# Editing a minibinder against a Spo0A C-terminal domain

The target is the sporulation initiation factor Spo0A C-terminal domain-containing protein of Evtepia gabavorous.

Target sequence: MNAIIQDIMRPFGVTPRYAGFPMLVASVELYLEDPNRLSAVIDEIYKPAAKRCRCTSDNVERNIRTIIQQAWRKDPAKLREMAGYTLFTYPKVSEFIEIIAREAEKRKKSSV

Starting binder: MEALLRKADRLIAALKAGEVPTLDDLERVRRRSLREMLRFRSEQGEPHKFTQGSPSDDDPEETYQLVLESLIESLEFFKEVVRAAMRRNQ

Predicted complex (target, then binder):
């Protein structure tokens, strides 16, 4: 999963050096285990991801938000394409997790 | 629909000219603009998702520039959405 997300994020200039990168990977993995976790994103995604990354749930949310803003400034058209629905502006963290997870699964299937 | 394109162009010009100089007013304009964009998309019967990312809270000047740049980009994209709808309704 980490390598796939690296490939997705590279065109946006987002590398594993971003503090939010491991937090994004953990959040995507948690989502893929149970998509219903987005119903209570703080308790089901941010807190468990924070535990894995040894940080706070606020850190998870803030550092992923920084990644979203970087990705949007770099290439909003590419992020719109990956979303598969209309994005007038940069997405929320929960929406971004879903978008990245969907793209990661698509690439995982096509890498056979 | 032509009136929507003109309204968007006027707002873009005002933003570039610095006519919305405070972050508070810029956020107010941003929220109103996004609501109008989503209403238009809904009226066209197109799928949409309510989305409103939060700006950074690190540096107020950087936050203003981020919100400003993203709002202008949103308005330019909205113009393309309106133009596509005009072509479908011909």
């Amino acid at each position: 999963m980490n390598a796939i997300i690296q490939d997705i994020m590279r065109p946006f200039g987002v590398t594993p050096r971003y503090a939010g990168f491991p937090m994004l990977v953990a959040s995507v993995e948690l989502y893929l285990e149970d998509p219903n976790r987005l119903s209570a994103v703080i308790d089901e995604i941010y807190k468990p991801a924070a535990k894995r990354c040894r940080c706070t749930s606020d850190n998870v949310e803030r550092n992923i938000r920084t990644i979203i803003q970087q990705a949007w400034r770099k290439d909003p058209a590419k992020l719109r394409e990956m979303a598969g629905y209309t994005l007038f502006t940069y997405p929320k963290v929960s929406e971004f997790i879903e978008i990245i997870a969907r793209e990661a699964e698509k690439r995982k299937k096509s890498s056979v | 629909m032509e009136a929507l394109l003109r309204k968007a162009d006027r707002l873009i010009a005002a933003l570039k000219a610095g006519e919305v100089p405070t972050l508070d007013d810029l956020e107010r304009v941003r929220r109103r603009s996004l609501r109008e964009m989503l209403r238009f998309r809904s009226e066209q019967g197109e799928p949409h998702k309510f989305t409103q990312g939060s700006p950074s809270d690190d540096d107020p000047e950087e936050t203003y520039q981020l919100v400003l740049e993203s709002l202008i980009e949103s308005l330019e994209f909205f113009k393309e959405v309106v133009r596509a709808a005009m072509r479908r309704n011909q």

Nothing here was measured: every structure and every effect on binding is a model's prediction.

## Trial 1: S70N

Binder S70, in helix 3, lies against target Y90. Compared with the starting design, S70N has the predicted advantage and becomes the running best. Asparagine keeps that contact and hydrogen-bonds to target Q69, probably because its amide reaches farther than serine's hydroxyl. Binder R30 and E62 also gain hydrogen bonds to target Y90.

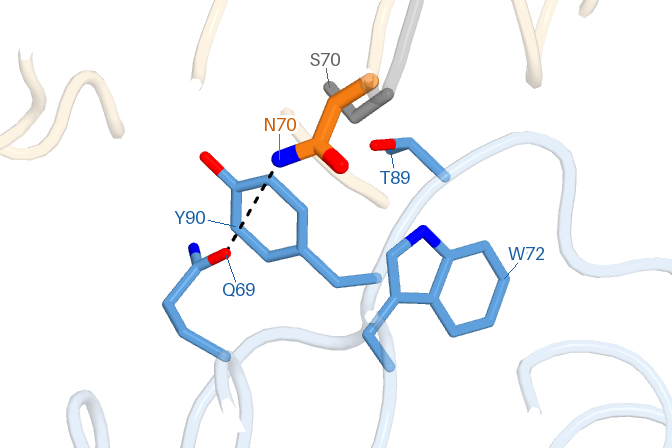
S70N beside target Q69, W72, T89 and Y90, with the old side chain gray, the new one orange and target residues blue. Only one of the repeated predictions is pictured each time, with dashes for its possible hydrogen bonds; the text follows the consensus of the predictions, so the two can differ.

## Trial 2: E46D/F50W/E62T

All three are binder loop residues. E46 hydrogen-bonds to target T86, F50 rests against target E95 and E98, and E62 hydrogen-bonds to target Q69 and Y90. The predicted outcome is a large loss. Tryptophan finds target L38, E95 and E98, but D46 only grazes its partner and T62 has none. Shortening the glutamates may be the cost, though no edit is isolated.

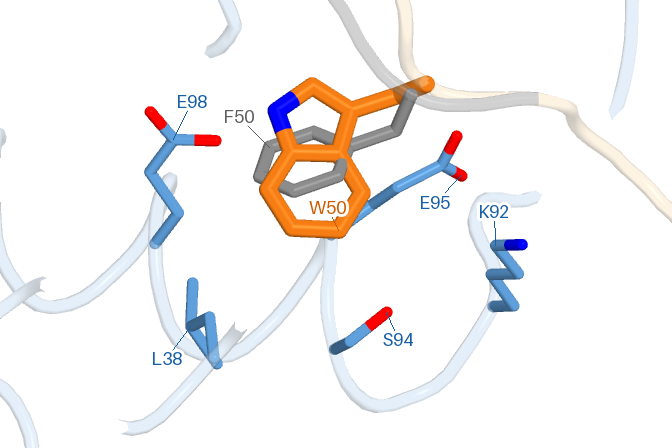
F50W with target L38, K92, S94, E95 and E98.

## Trial 3: M37L

Binder M37, in helix 2, presses against target F88. In the model, M37L seems to hurt badly. Leucine still meets the ring, but binder L38 loses it, and binder L34 shifts onto it from target T89. Flexible, unbranched methionine may fit this cluster in a way leucine cannot.

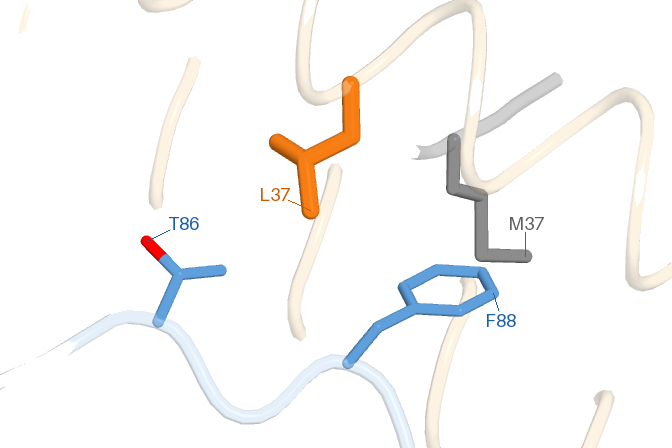
M37L with target T86 and F88.

## Trial 4: L66I/F77L

In binder helix 3, L66 grazes target Q69, while F77 lies against target R80, T86, L87 and F88. Engineered into the running best, the pair is predicted to loosen binding sharply. No reliable placement emerges for the variant. Losing phenylalanine's broad contact is the likelier cause, but this trial cannot separate the edits.

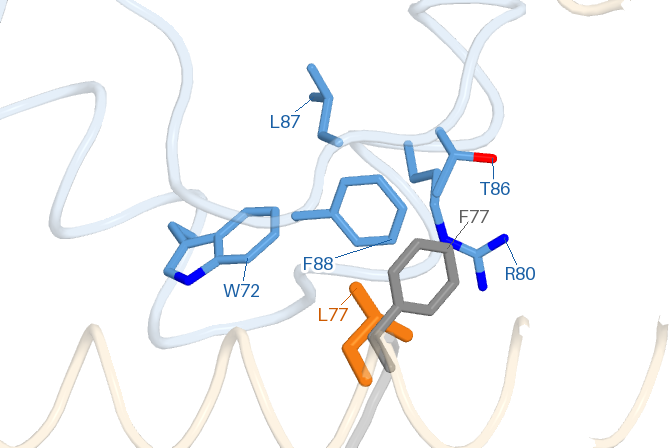
F77L with target W72, R80, T86, L87 and F88.

## Trial 5: R30Y

Binder R30, in helix 2, hydrogen-bonds to target Y90. The computed verdict on R30Y is a severely impaired binder. Tyrosine instead touches and hydrogen-bonds to target T89. A rigid ring appears to be a poor substitute for arginine's long, flexible, charged side chain.

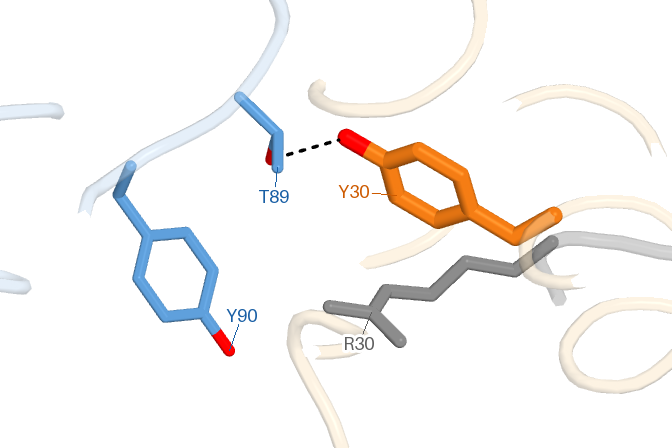
R30Y with target T89 and Y90.

## Trial 6: R30T/T51W

Binder R30 bonds to target Y90, and the binder's loop residue T51 skims target K92 and E95. The running best holds a large predicted advantage over this variant. T30 makes no lasting contact, while W51 forms a backbone hydrogen bond with target Y85. Losing arginine again could explain the result, although the bulky tryptophan may contribute.

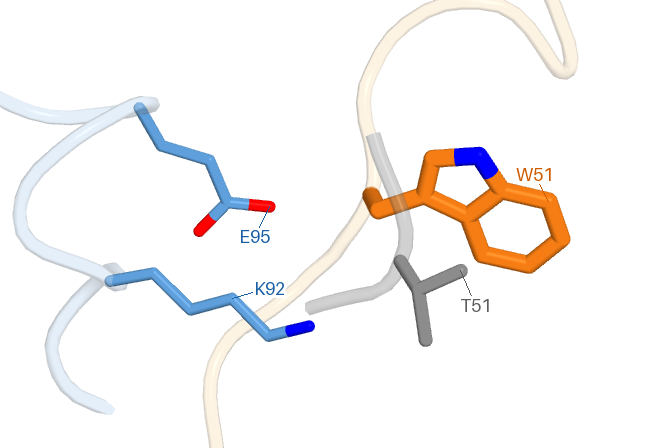
T51W with target K92 and E95.

## Trial 7: N70D

Binder N70 hydrogen-bonds to target Q69 and leans on target Y90. The predicted outcome for N70D is a heavy loss, and the model cannot place the binder with confidence. Aspartate has nearly the same shape, but is charged and cannot donate a side-chain hydrogen bond. Since serine and asparagine both allow docking, the site probably prefers a neutral polar group.

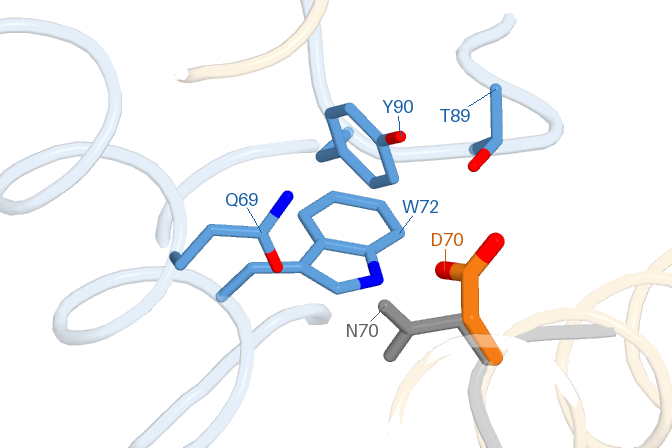
N70D laid onto the earlier design's pose, with target Q69, W72, T89 and Y90.

## Trial 8: Q52A/F77M/F78V

The binder's loop residue Q52 touches target L87 and T89 and hydrogen-bonds to the backbone of target F88 and T89. Binder F77 and F78, in helix 3, both contact target F88. The combination seems to hurt predicted binding greatly, leaving no dependable docked structure. It removes a polar link and two aromatic rings at once, so blame cannot be assigned.

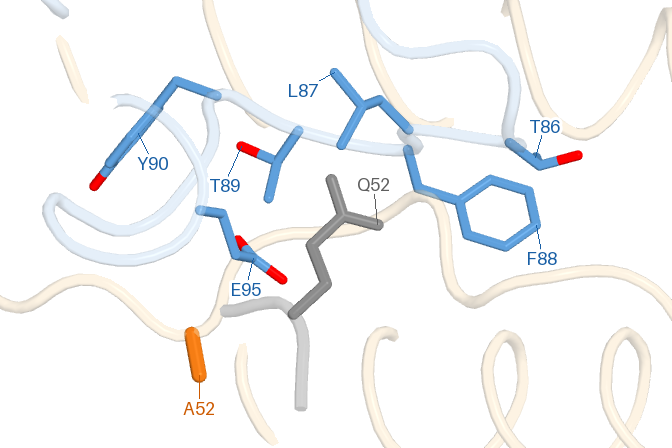
Q52A laid onto the earlier design's pose, with target T86, L87, F88, T89, Y90 and E95.

## Trial 9: F78V

Here binder F78, a partner of target F88, changes alone. The edit is predicted to loosen binding greatly. Valine still reaches the ring, but binder L38 loses it and binder L34 loses target T89. A new salt bridge from binder E61 to target R62 does not compensate. The larger phenylalanine probably supports the surrounding hydrophobic cluster.

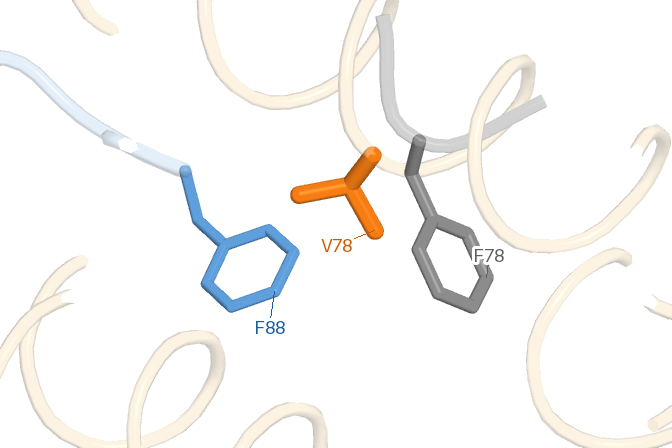
F78V with target F88.

## Trial 10: F77L

Binder F77, which spans target R80 and T86 through F88, now changes alone. The modelled verdict is a badly impaired binder, with no trustworthy placement. F77L is therefore sufficient to explain trial 4. Leucine is hydrophobic too, so the ring's size and flat face are probably what matter.

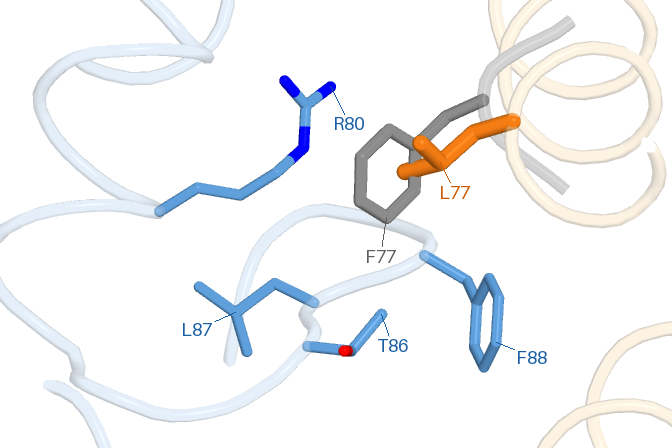
F77L with target R80, T86, L87 and F88.

## Trial 11: P21K/S54D/L66E

The binder's loop residues P21 and S54 have no stable target partners, and binder L66 grazes target Q69. The predicted advantage goes to the variant, and all three edits join the running best. K21 and D54 remain without partners, while E66 just reaches target R73, whose positive charge plausibly suits glutamate. Binder residues 56 to 58 gain backbone hydrogen bonds with target R65. No single edit can be credited.

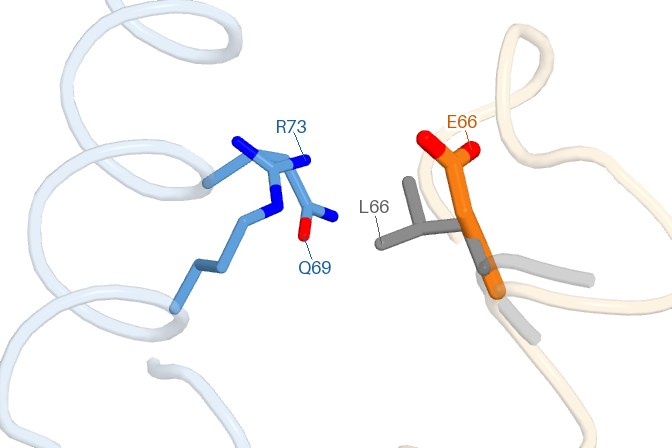
L66E with target Q69 and R73.

## Trial 12: Q52K

Binder Q52 now only brushes target L87 through Y90 and E95. The predicted outcome for Q52K is a wash, so the running best stands. Lysine holds no lasting contact, and binder S56 and D58 lose their bonds to target R65. These loop contacts apparently contribute little.

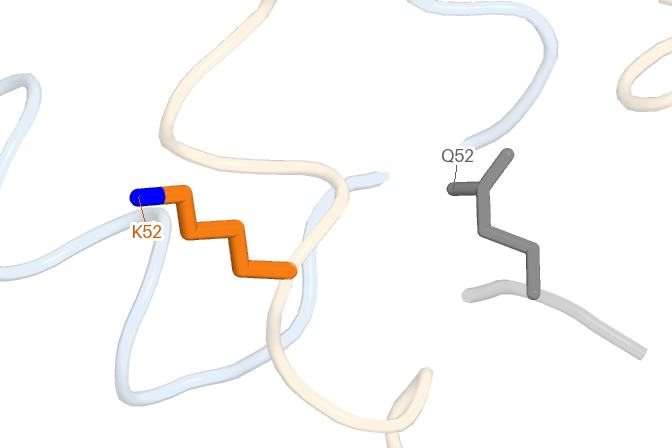
Q52K, with the old binder laid onto the new pose and no target residue close enough to draw.

## Trial 13: R41Y/E62D

Binder R41, in helix 2, touches target T86 and F88 and hydrogen-bonds to the T86 backbone. Binder E62 touches and hydrogen-bonds to target Y90. In the model, the change seems to hurt. Y41 keeps both partners and D62 keeps a hydrogen bond, but the T86 backbone loses its bonds to binder positions 41 and 46. That disruption may explain the decline, though either edit could be responsible.

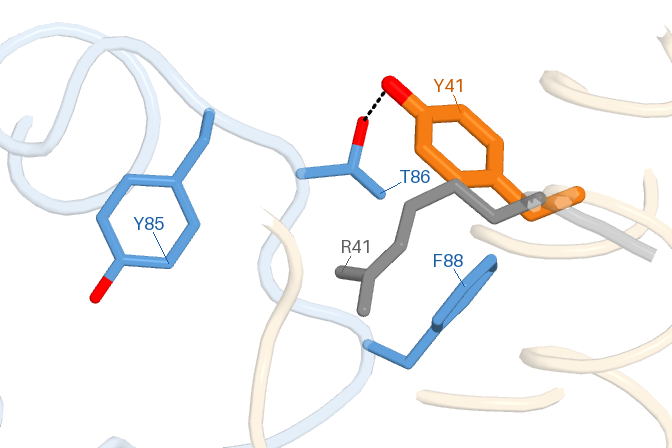
R41Y with target Y85, T86 and F88.

## Trial 14: F50N

The binder's loop residue F50 rests against target Y85 and E95. F50N is predicted to roughly preserve binding and is not carried forward. Asparagine has no stable partner, but neighboring binder T51 picks up target K92 and E95, perhaps offsetting the lost ring.

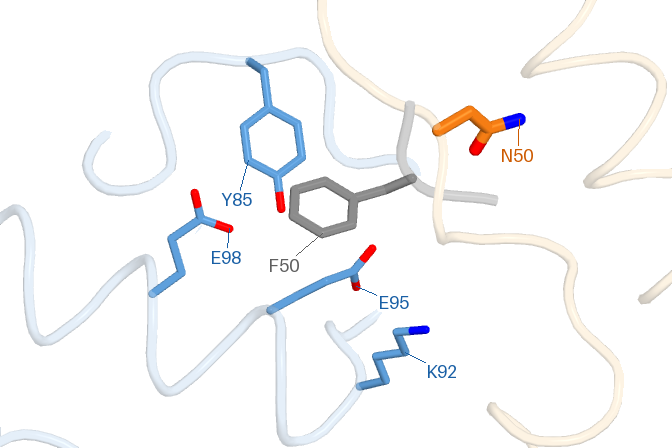
F50N with target Y85, K92, E95 and E98.

## Trial 15: D24E/S56V

Binder D24, in helix 2, has no stable target contact, and the binder's loop residue S56 makes a backbone hydrogen bond with target R65. The computed verdict is an improved binder, and both edits enter the running best. E24 stays unengaged, while V56 settles against target T89 and Y90. Binder D54 and D57 gain hydrogen bonds to target K92 and V93, respectively. Valine's nonpolar surface plausibly helps seat the loop, though it is not tested alone.

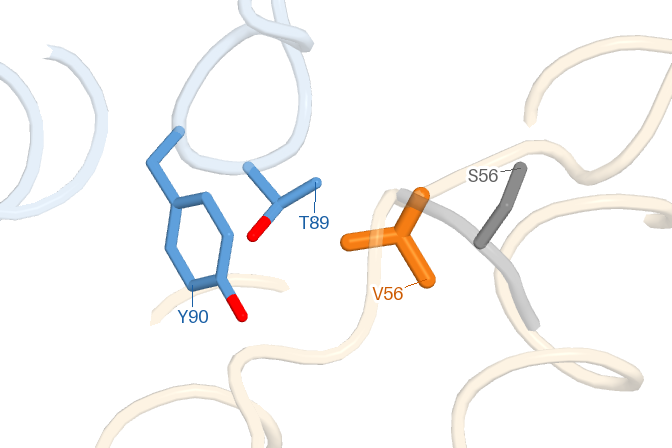
S56V with target T89 and Y90, the old binder laid onto the new pose.

## Trial 16: E2D/L34V

Binder E2, in helix 1, has no target partner, while binder L34, in helix 2, contacts target F88 and T89. The prediction is a tie, and the running best stays. D2 is also unengaged, and the shorter V34 only skims target T89. New contacts from binder R30 and D59 to target Y90 may compensate.

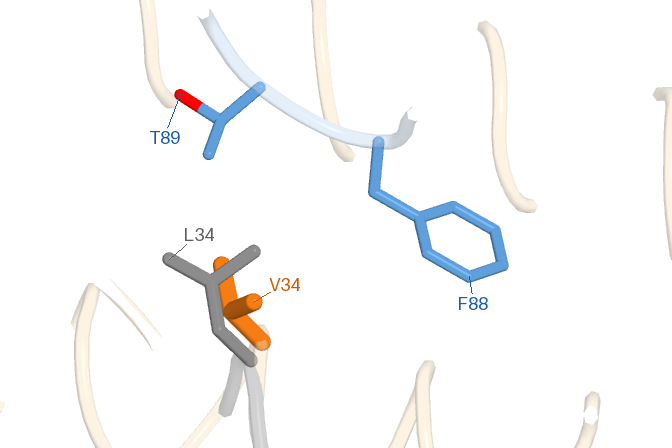
L34V with target F88 and T89.

## Trial 17: M86Q

Binder M86, in helix 3, makes no lasting target contact. The predicted outcome is essentially unchanged, and the edit is not kept. Glutamine makes none either, as expected for a position outside the interface.

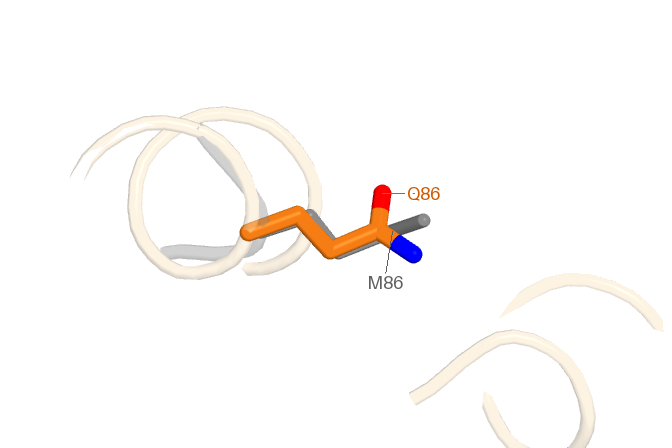
M86Q, with no target residue close enough to draw.

## Trial 18: K16E/L34V/D58E

Binder K16, in helix 1, has no target partner. Binder L34 contacts target F88 and T89, and the binder's loop residue D58 brushes target Y90. Together the edits seem to hurt predicted binding. E16 stays unengaged, V34 skims target T89 and E58 skims target R65, while binder K49 loses its salt bridge to target E98. Trial 16 tolerated L34V, so suspicion falls on the other edits or the combination.

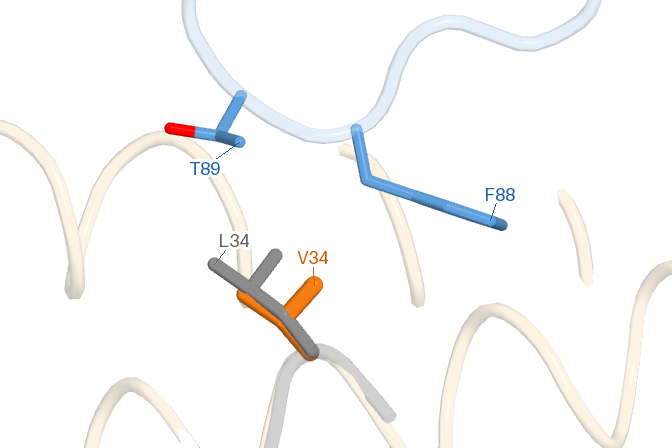
L34V with target F88 and T89.

## Trial 19: M37Y

Binder M37 sits against target F88. M37Y is predicted to loosen binding markedly. Tyrosine keeps that contact and hydrogen-bonds to the backbone of target Y85, but the binder shifts: its L34 loses target T89 and its L38 loses target F88. Leucine cost the same contacts, suggesting that this site needs methionine's adaptable shape.

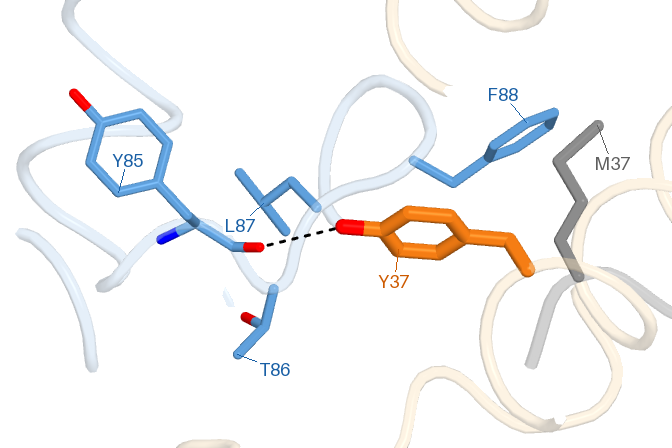
M37Y with target Y85, L87, T86 and F88.

## The overall best design

The best design comes from trial 15 and carries P21K/D24E/S54D/S56V/L66E/S70N. It is predicted to bind far better than the starting design, with a confidently modelled interface.

Final binder: MEALLRKADRLIAALKAGEVKTLEDLERVRRRSLREMLRFRSEQGEPHKFTQGDPVDDDPEETYQEVLENLIESLEFFKEVVRAAMRRNQ

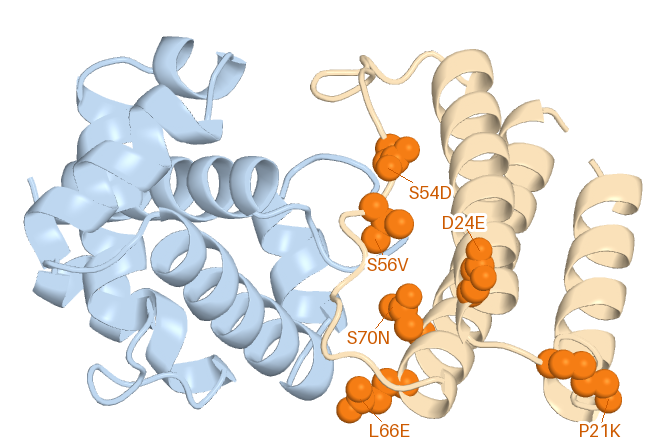
The final complex, with the target pale blue, the binder pale orange and side chains that differ from the start as orange spheres.

## What this target wants

The predictions favor a close hydrophobic fit around target F88, supplied by binder L34, M37, L38, F77, F78 and V81. They favor methionine at 37 and phenylalanine at 77 and 78, while 34 appears more forgiving.

Polar groups secure the rest of that target loop. Binder R41 and E46 hydrogen-bond to target T86, binder S74 to the target F88 backbone, and binder R30 and E62 to target Y90. Arginine is favored at binder position 30 and neutral asparagine at 70, beside target T89 and Y90. Valine at binder position 56 also appears to suit that surface.

At the edges, binder E66 and E73 pair with target R73 and R80, and binder K49 with target E98, although none is tested alone. Binder positions 50, 52 and 86 tolerate the polar replacements tried.

The predictions argue against shrinking the binder's F77 or F78, putting a branched or aromatic residue at 37, replacing R30, or placing a negative charge at 70. Less certainly, they discourage shortening binder E46 and E62.